The target is the antirestriction protein ArdR from Marinobacter.

Target sequence: MNDHTNCIRLAQAWRDDRPQLAGTGFVVVCNDQSCGWINMIRNPECWAPGCIAVGTNGDLWQAMGGNDYDGAARWERITHTTENDQ

Starting binder sequence: PKLSREEARAVIELLVAPDPNSPGFLQPLSDGTFEFRDEPPPPGVSEKIIDMMAEIRKKYGKRVTREQLIEFLQQ

This is the structural model for those sequences.
Amino acid sequence: MNDHTNCIRLAQAWRDDRPQLAGTGFVVVCNDQSCGWINMIRNPECWAPGCIAVGTNGDLWQAMGGNDYDGAARWERITHTTENDQ
Amino acid sequence: PKLSREEARAVIELLVAPDPNSPGFLQPLSDGTFEFRDEPPPPGVSEKIIDMMAEIRKKYGKRVTREQLIEFLQQ
């Protein structure tokens, strides 16, 4: 079971301290620490694999592939709650 | 290849702390340039980026311009 509740809490705490950025972009959470903020999903090579980008409205992405030196190979949207269920 | 100008700007946003209490390699100065912080690298950043920032600091010193960062990132 993927438990992203802690990432979401950390991202919200980060945004609460920074109202100028609160409604936009993605808070990056790595190893249970808020690590930074990016304006849009891109440049996975800047982040170690396993980092989570937490957007608004439950939009979550994970840095996947690659290695700690080169960075991740791609961002993958976490979609277990948005799959085709109509 | 090479990063687009827009992709280089995105990397710069990662490198620059958005406020004094946030992680980042650089702090913005009032004249539009940046200065390296005396802080550890932000957690979660790839080792390649850490090495790149060390090379940038070696090449340009403690203060860098946005254009220098873009040129370096687009090489």
């Amino acid at each position: 079971m993927n438990d992203h509740t802690n990432c979401i809490r950390l991202a919200q705490a980060w945004r609460d301290d920074r109202p100028q950025l609160a409604g936009t972009g993605f808070v990056v959470v790595c190893n249970d620490q808020s690590c930074g903020w990016i304006n849009m999903i891109r440049n996975p090579e800047c982040w170690a694999p396993g980092c989570i980008a937490v957007g608004t409205n439950g939009d979550l992405w994970q840095a996947m592939g690659g290695n700690d030196y080169d960075g991740a190979a791609r961002w993958e949207r976490i979609t277990h709650t948005t799959e085709n269920d109509q | 290849p090479k990063l687009s100008r827009e992709e280089a700007r995105a990397v710069i946003e990662l490198l620059v702390a958005p406020d004094p209490n946030s992680p980042g390699f650089l702090q913005p100065l009032s004249d539009g340039t940046f200065e390296f912080r005396d802080e550890p690298p932000p957690p979660g950043v790839s080792e390649k980026i850490i090495d790149m920032m060390a090379e940038i600091r070696k090449k340009y010193g403690k203060r860098v311009t946005r254009e220098q960062l873009i040129e370096f990132l687009q090489q």

Nothing here is measured in a lab: the structures are computed, and every outcome rests on how a prediction scores the interface.

## Design 1

We begin with L14T and V45R in the binder, and the result is a far better predicted binder. In the first helix, threonine keeps leucine's contact with target C46 but lets go of W47. In the loop before the second helix, arginine lies against target W47, as valine did, and also hydrogen-bonds to the backbone of C35. That extra reach plausibly helps, though the changes come together. This becomes the current lead.

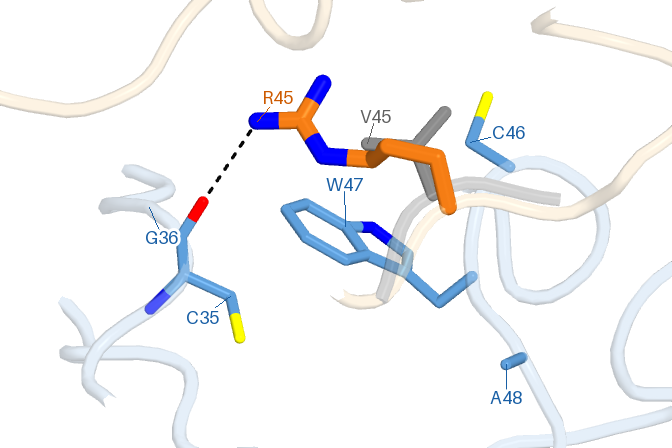
V45R near target C35 and W47, with the old side chain gray, the new one orange and target residues blue. These views use one predicted model apiece and draw its polar contacts as dashes; a bond that most other predictions lack is treated as absent in the text.

## Design 2

With N21Y and S46K, the design scores far below the current lead. Tyrosine loses asparagine's faint contact with target R18. Lysine spreads across target Y69, D70 and G71, but gives up serine's backbone hydrogen bond with C46, which may matter more than the added surface.

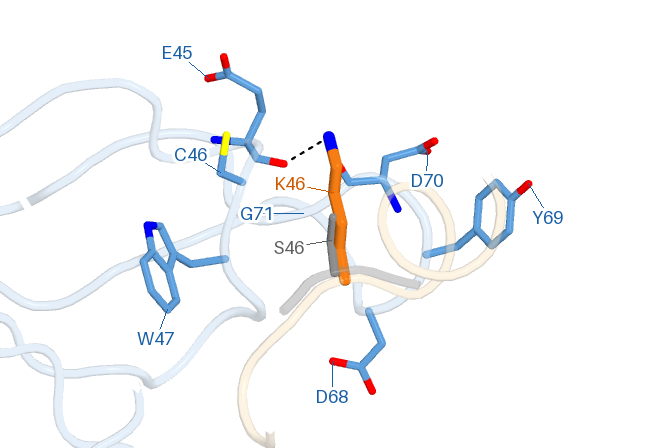
S46K among target E45, C46, Y69 and D70.

## Design 3

The combination R45A, E47K and K48R is predicted to be deleterious. At the start of the second helix, lysine removes a like-charge pairing with target D68, and arginine gains a salt bridge to target D70. Alanine, however, loses the bond to target C35 and only grazes W47, the likeliest cost.

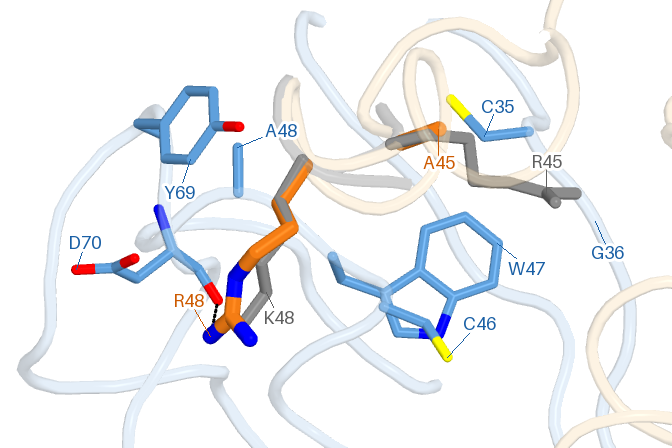
K48R and R45A with target C35, W47, Y69 and D70.

## Design 4

Next come S46D and D51E, and the design is far inferior by the score. The model cannot place this binder reliably, so we have no new contacts to read. Serine bonded to the backbone of target E45 and C46, while binder D51 only brushed Y69. Putting an acid near target E45 and D70 may be the trouble.

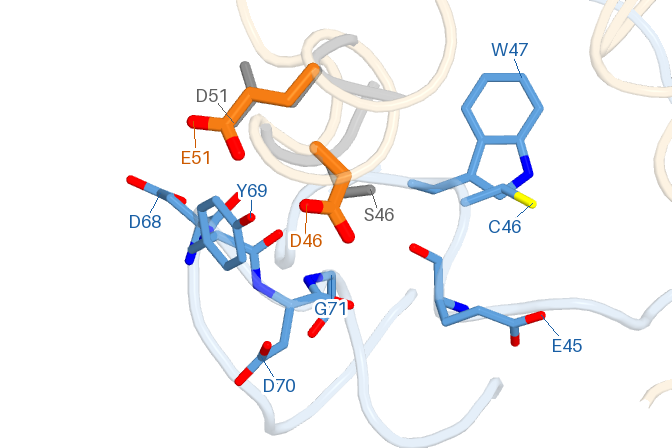
S46D and D51E laid onto the earlier pose, near target E45, C46, Y69 and D70.

## Design 5

Together, A10E and P43E are predicted to be neutral. In the first helix, glutamate adds a salt bridge to alanine's contact with target R42. In the loop, the other glutamate trades proline's contacts with target Q33 and C35 for a hydrogen bond to N31. New polar bonds bring no net gain, and the current lead stays.

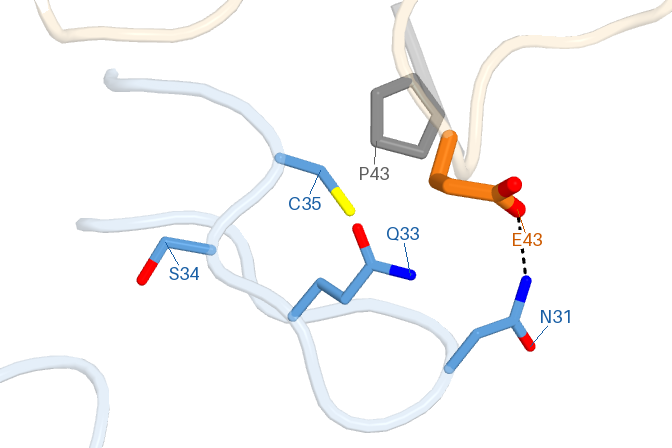
P43E beside target N31, Q33 and C35.

## Design 6

P18M and P23F give a poorer predicted binder. Both sit in the loop after the first helix. Methionine settles against target W37, which proline only grazed, and phenylalanine keeps the contact with C35. Between them, binder S22 loses its hydrogen bonds to target W14 and R18, suggesting a disturbed loop.

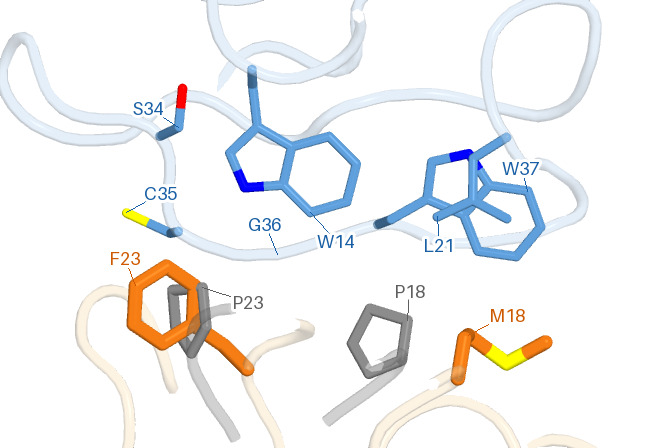
P23F and P18M with target W14, L21, C35 and W37.

## Design 7

With E13D, T14V and P18Y, the design scores level with the current lead. Aspartate just reaches target R42, and valine restores contact with W47. Tyrosine goes well beyond proline's light touch, resting against target W14, R18, L21 and W37 and hydrogen-bonding to Q20. The contacts don't explain why this earns nothing, and we keep none of it.

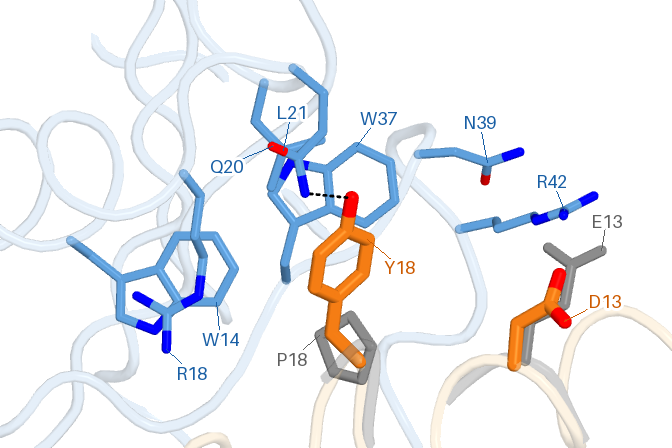
P18Y and E13D with target W14, R18, Q20, W37 and R42.

## Design 8

Now take N21E, P23V and S46D, which are predicted to be deleterious. Glutamate and valine largely repeat the old contacts with target R18 and C35. Aspartate bonds to the backbone of target W47, but loses serine's bonds to E45 and C46 and sits against the acidic D70. Suspicion again falls on binder position 46.

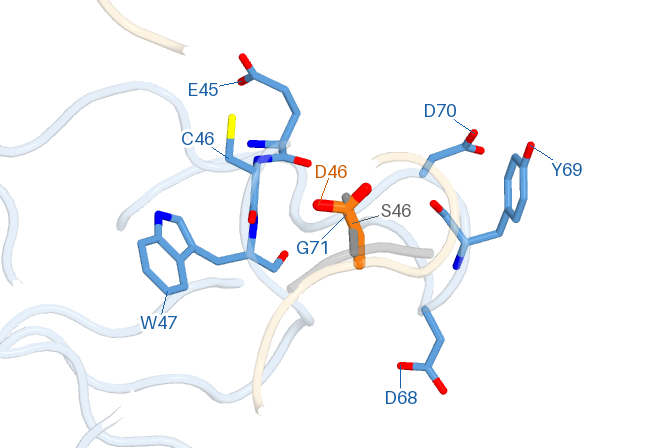
S46D among target E45, C46, W47 and D70.

## Design 9

The pair P41A and R45A is far inferior by the score. Binder position 41 has no lasting target contact either way, while alanine at 45 loses both the bond to target C35 and the contact with W47. This supports a role for the arginine, although removing a proline could also loosen the loop.

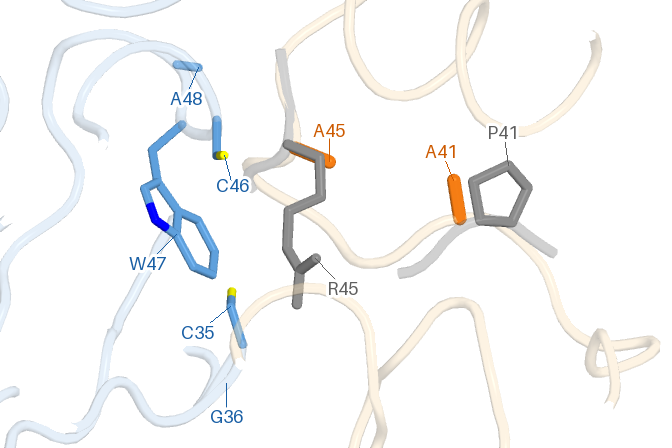
R45A and P41A with target C35, W47 and A48.

## Design 10

E13N, P23W and D51F leave the score about where it was. Asparagine grazes target R42, and phenylalanine loses aspartate's faint contact with Y69. Tryptophan extends from proline's spot on target C35 across W14, G36 and W37, and bonds to the backbone of S34. There is evidently room for bulk here, but the current lead stands.

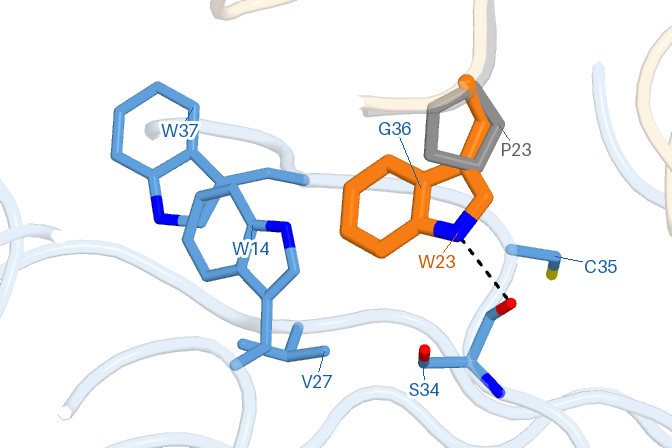
P23W with target W14, S34, C35 and W37.

## Design 11

For A10E, E13L and P23N, the predicted effect is neutral. Glutamate touches target R42, this time without a salt bridge, and leucine skims N39 and R42. Asparagine keeps the contact with target C35 and bonds to the backbone of S34, perhaps offsetting binder S22's lost bond to W14. Nothing carries forward.

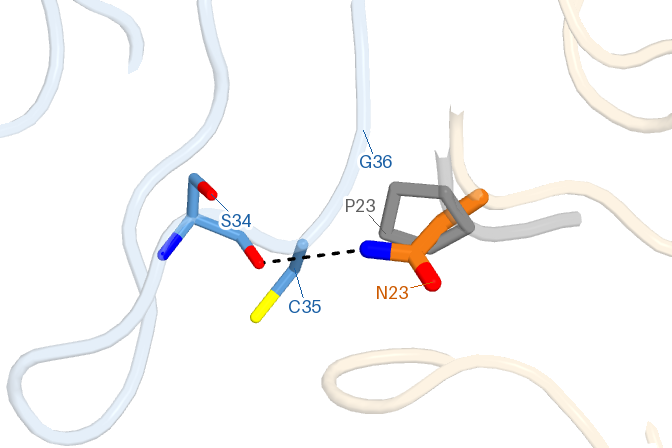
P23N beside target S34, C35 and G36.

## Design 12

E13S, P23A and E47K make a better predicted binder. Serine only skims target R42, and alanine preserves the contact with C35. Lysine keeps the backbone bond to target D68 and the contact with Y69, while removing glutamate's like charge beside D68. Relief of repulsion is a reasonable guess, which losing R45 could have masked in design 3. All three changes enter the current lead.

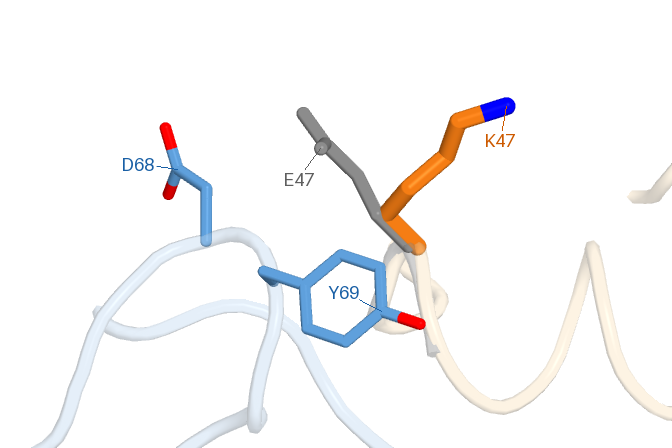
E47K beside target D68 and Y69.

## Design 13

With P43Y, S46F and K48W, the design scores far below the current lead. No dependable binding arrangement emerges. The old residues touched target Q33 and C35, bonded to E45 and C46, and lay against Y69 and D70, respectively. The aromatic rings may crowd this stretch, but we cannot single one out.

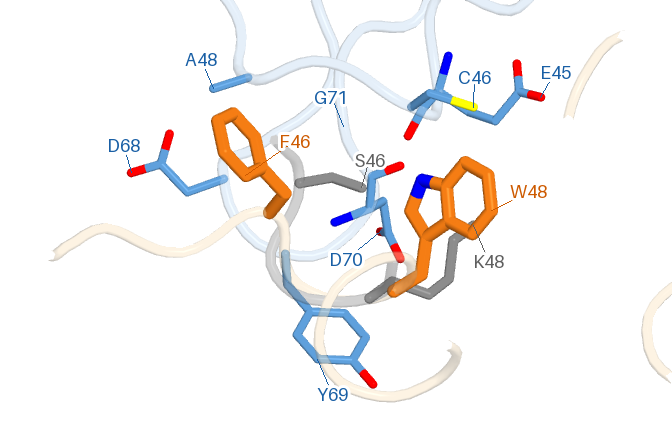
S46F and K48W laid onto the earlier pose, near target E45, C46, Y69 and D70.

## Design 14

P42R and P43F are predicted to be neutral. Arginine loses proline's slight contact with target C35. Phenylalanine keeps target Q33 and C35 and adds C30 and N31, while binder K48 slips off D70. Position 43 can therefore accommodate a ring, though we keep the current lead.

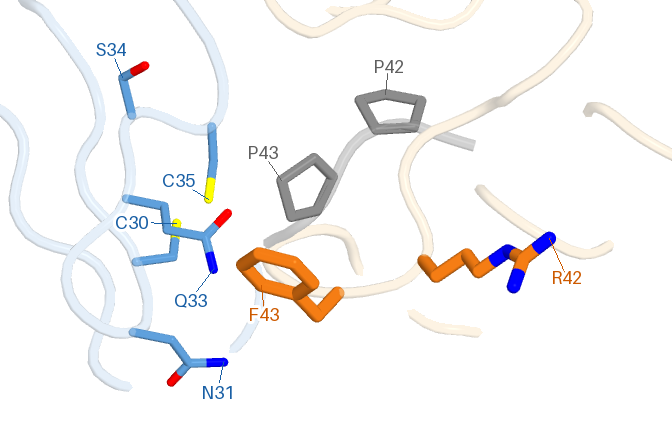
P43F and P42R with target C30, N31, Q33 and C35.

## Design 15

V11T and S22Q produce a far poorer predicted binder. In the first helix, threonine exchanges valine's nonpolar contact with target C46 for a hydrogen bond to N43. Glutamine bonds to target W14 instead of R18, and binder P18, D19 and A23 lose contact with W14, R18 and C35, respectively. The longer side chain may displace the loop, though the threonine could share the blame.

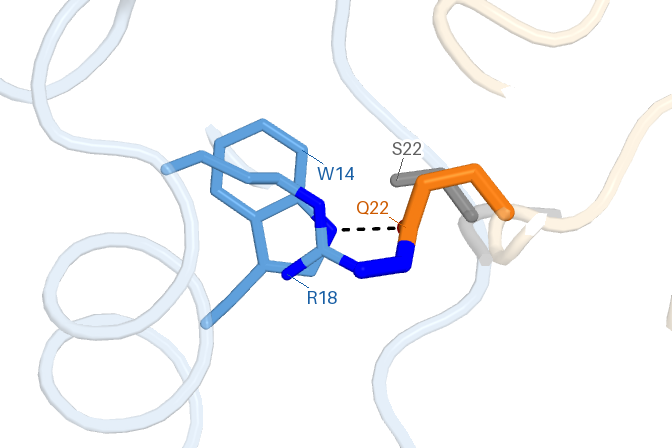
S22Q beside target W14 and R18.

## Design 16

R9L, T14H and K48T score about even with the current lead. Binder position 9 stays clear of the target. Histidine reaches beyond threonine's contacts to target I38 and N43, and hydrogen-bonds to W47 and the backbone of R42. Threonine at 48 still bonds to target Y69's backbone, but loses lysine's side-chain contact with Y69 and D70. Gain and loss may cancel, and none is kept.

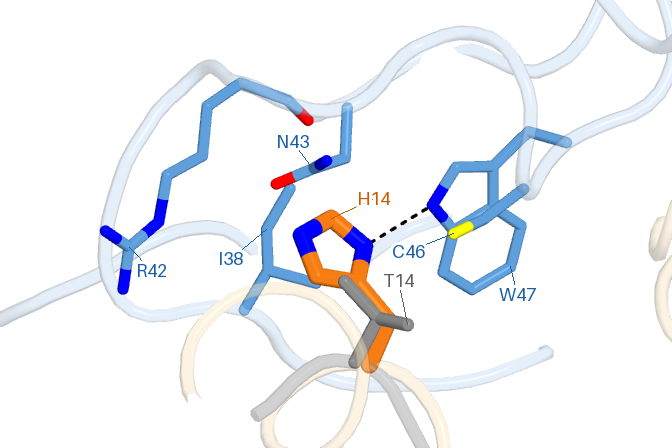
T14H among target I38, R42, N43, C46 and W47.

## Design 17

Here T14H comes with S30D, and the pair is predicted to be beneficial. Where threonine simply touched target C46 and W47, histidine nestles against I38, N43 and C46 and hydrogen-bonds to N43, W47 and the backbone of R42. Its polar ring seems suited to this mixed surface. Loop position 30 makes no lasting contact, so histidine is the likelier cause, though an indirect effect remains possible. Both join the current lead.

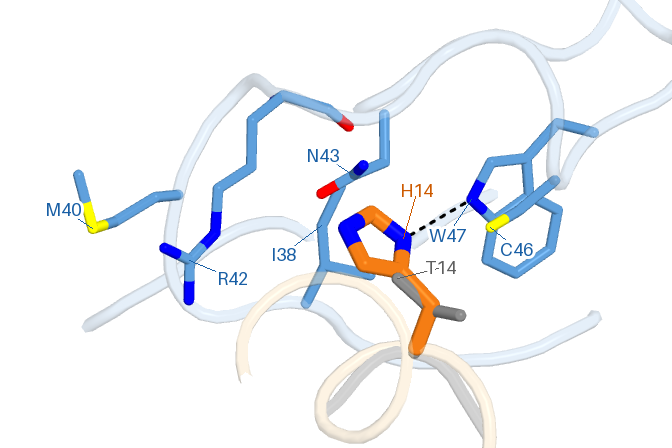
T14H with target I38, M40, R42, N43, C46 and W47.

## Design 18

R45I, S46M and K48I are far inferior by the score. The model finds no trustworthy placement for the binder. These greasy side chains cannot make arginine's bond to target C35 or serine's side-chain bond to E45, and lysine's charge beside D70 is gone. Any of these losses could contribute.

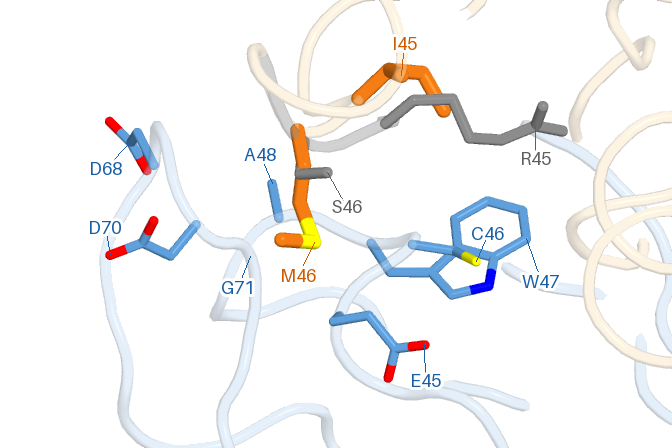
S46M and R45I laid onto the earlier pose, near target E45, C46, W47 and D70.

## What ArdR asks of a binder

Design 17 is the best overall. It carries E13S, L14H, P23A, S30D, V45R and E47K, scores far above the start, and has a confidently predicted interface.

Final sequence: PKLSREEARAVISHLVAPDPNSAGFLQPLDDGTFEFRDEPPPPGRSKKIIDMMAEIRKKYGKRVTREQLIEFLQQ

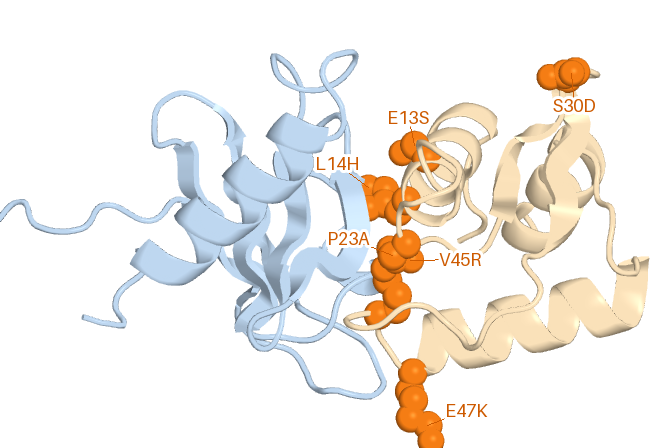
The final complex, with the target pale blue, the binder pale orange and side chains that differ from the start as orange spheres.

Most changes are tested only in company, so this advice is inferred. The predictions favor keeping binder residues 44 to 49 close against the target, with backbone hydrogen bonds to A48, C46, D68 and Y69. They favor arginine at 45, long enough to lie along target W47 and bond to C35, and a small polar serine at 46. Every design replacing either scores lower. Lysines at 47 and 48 suit the acidic surroundings of target D68 and D70.

In the binder's first helix, the predictions favor histidine at 14, offering both a ring and hydrogen bonds near target N43 and W47, with valine retained at 11. In the following loop, they favor keeping D19 and the short S22, which engage target R18. Alanine is enough at 23.

They argue against acidic or bulky residues at binder position 46, shortening R45, and disturbing the loop around S22. Large rings can fit at 18, 23 and 43, but no design carrying one there scores higher, so extra contact alone is a poor guide.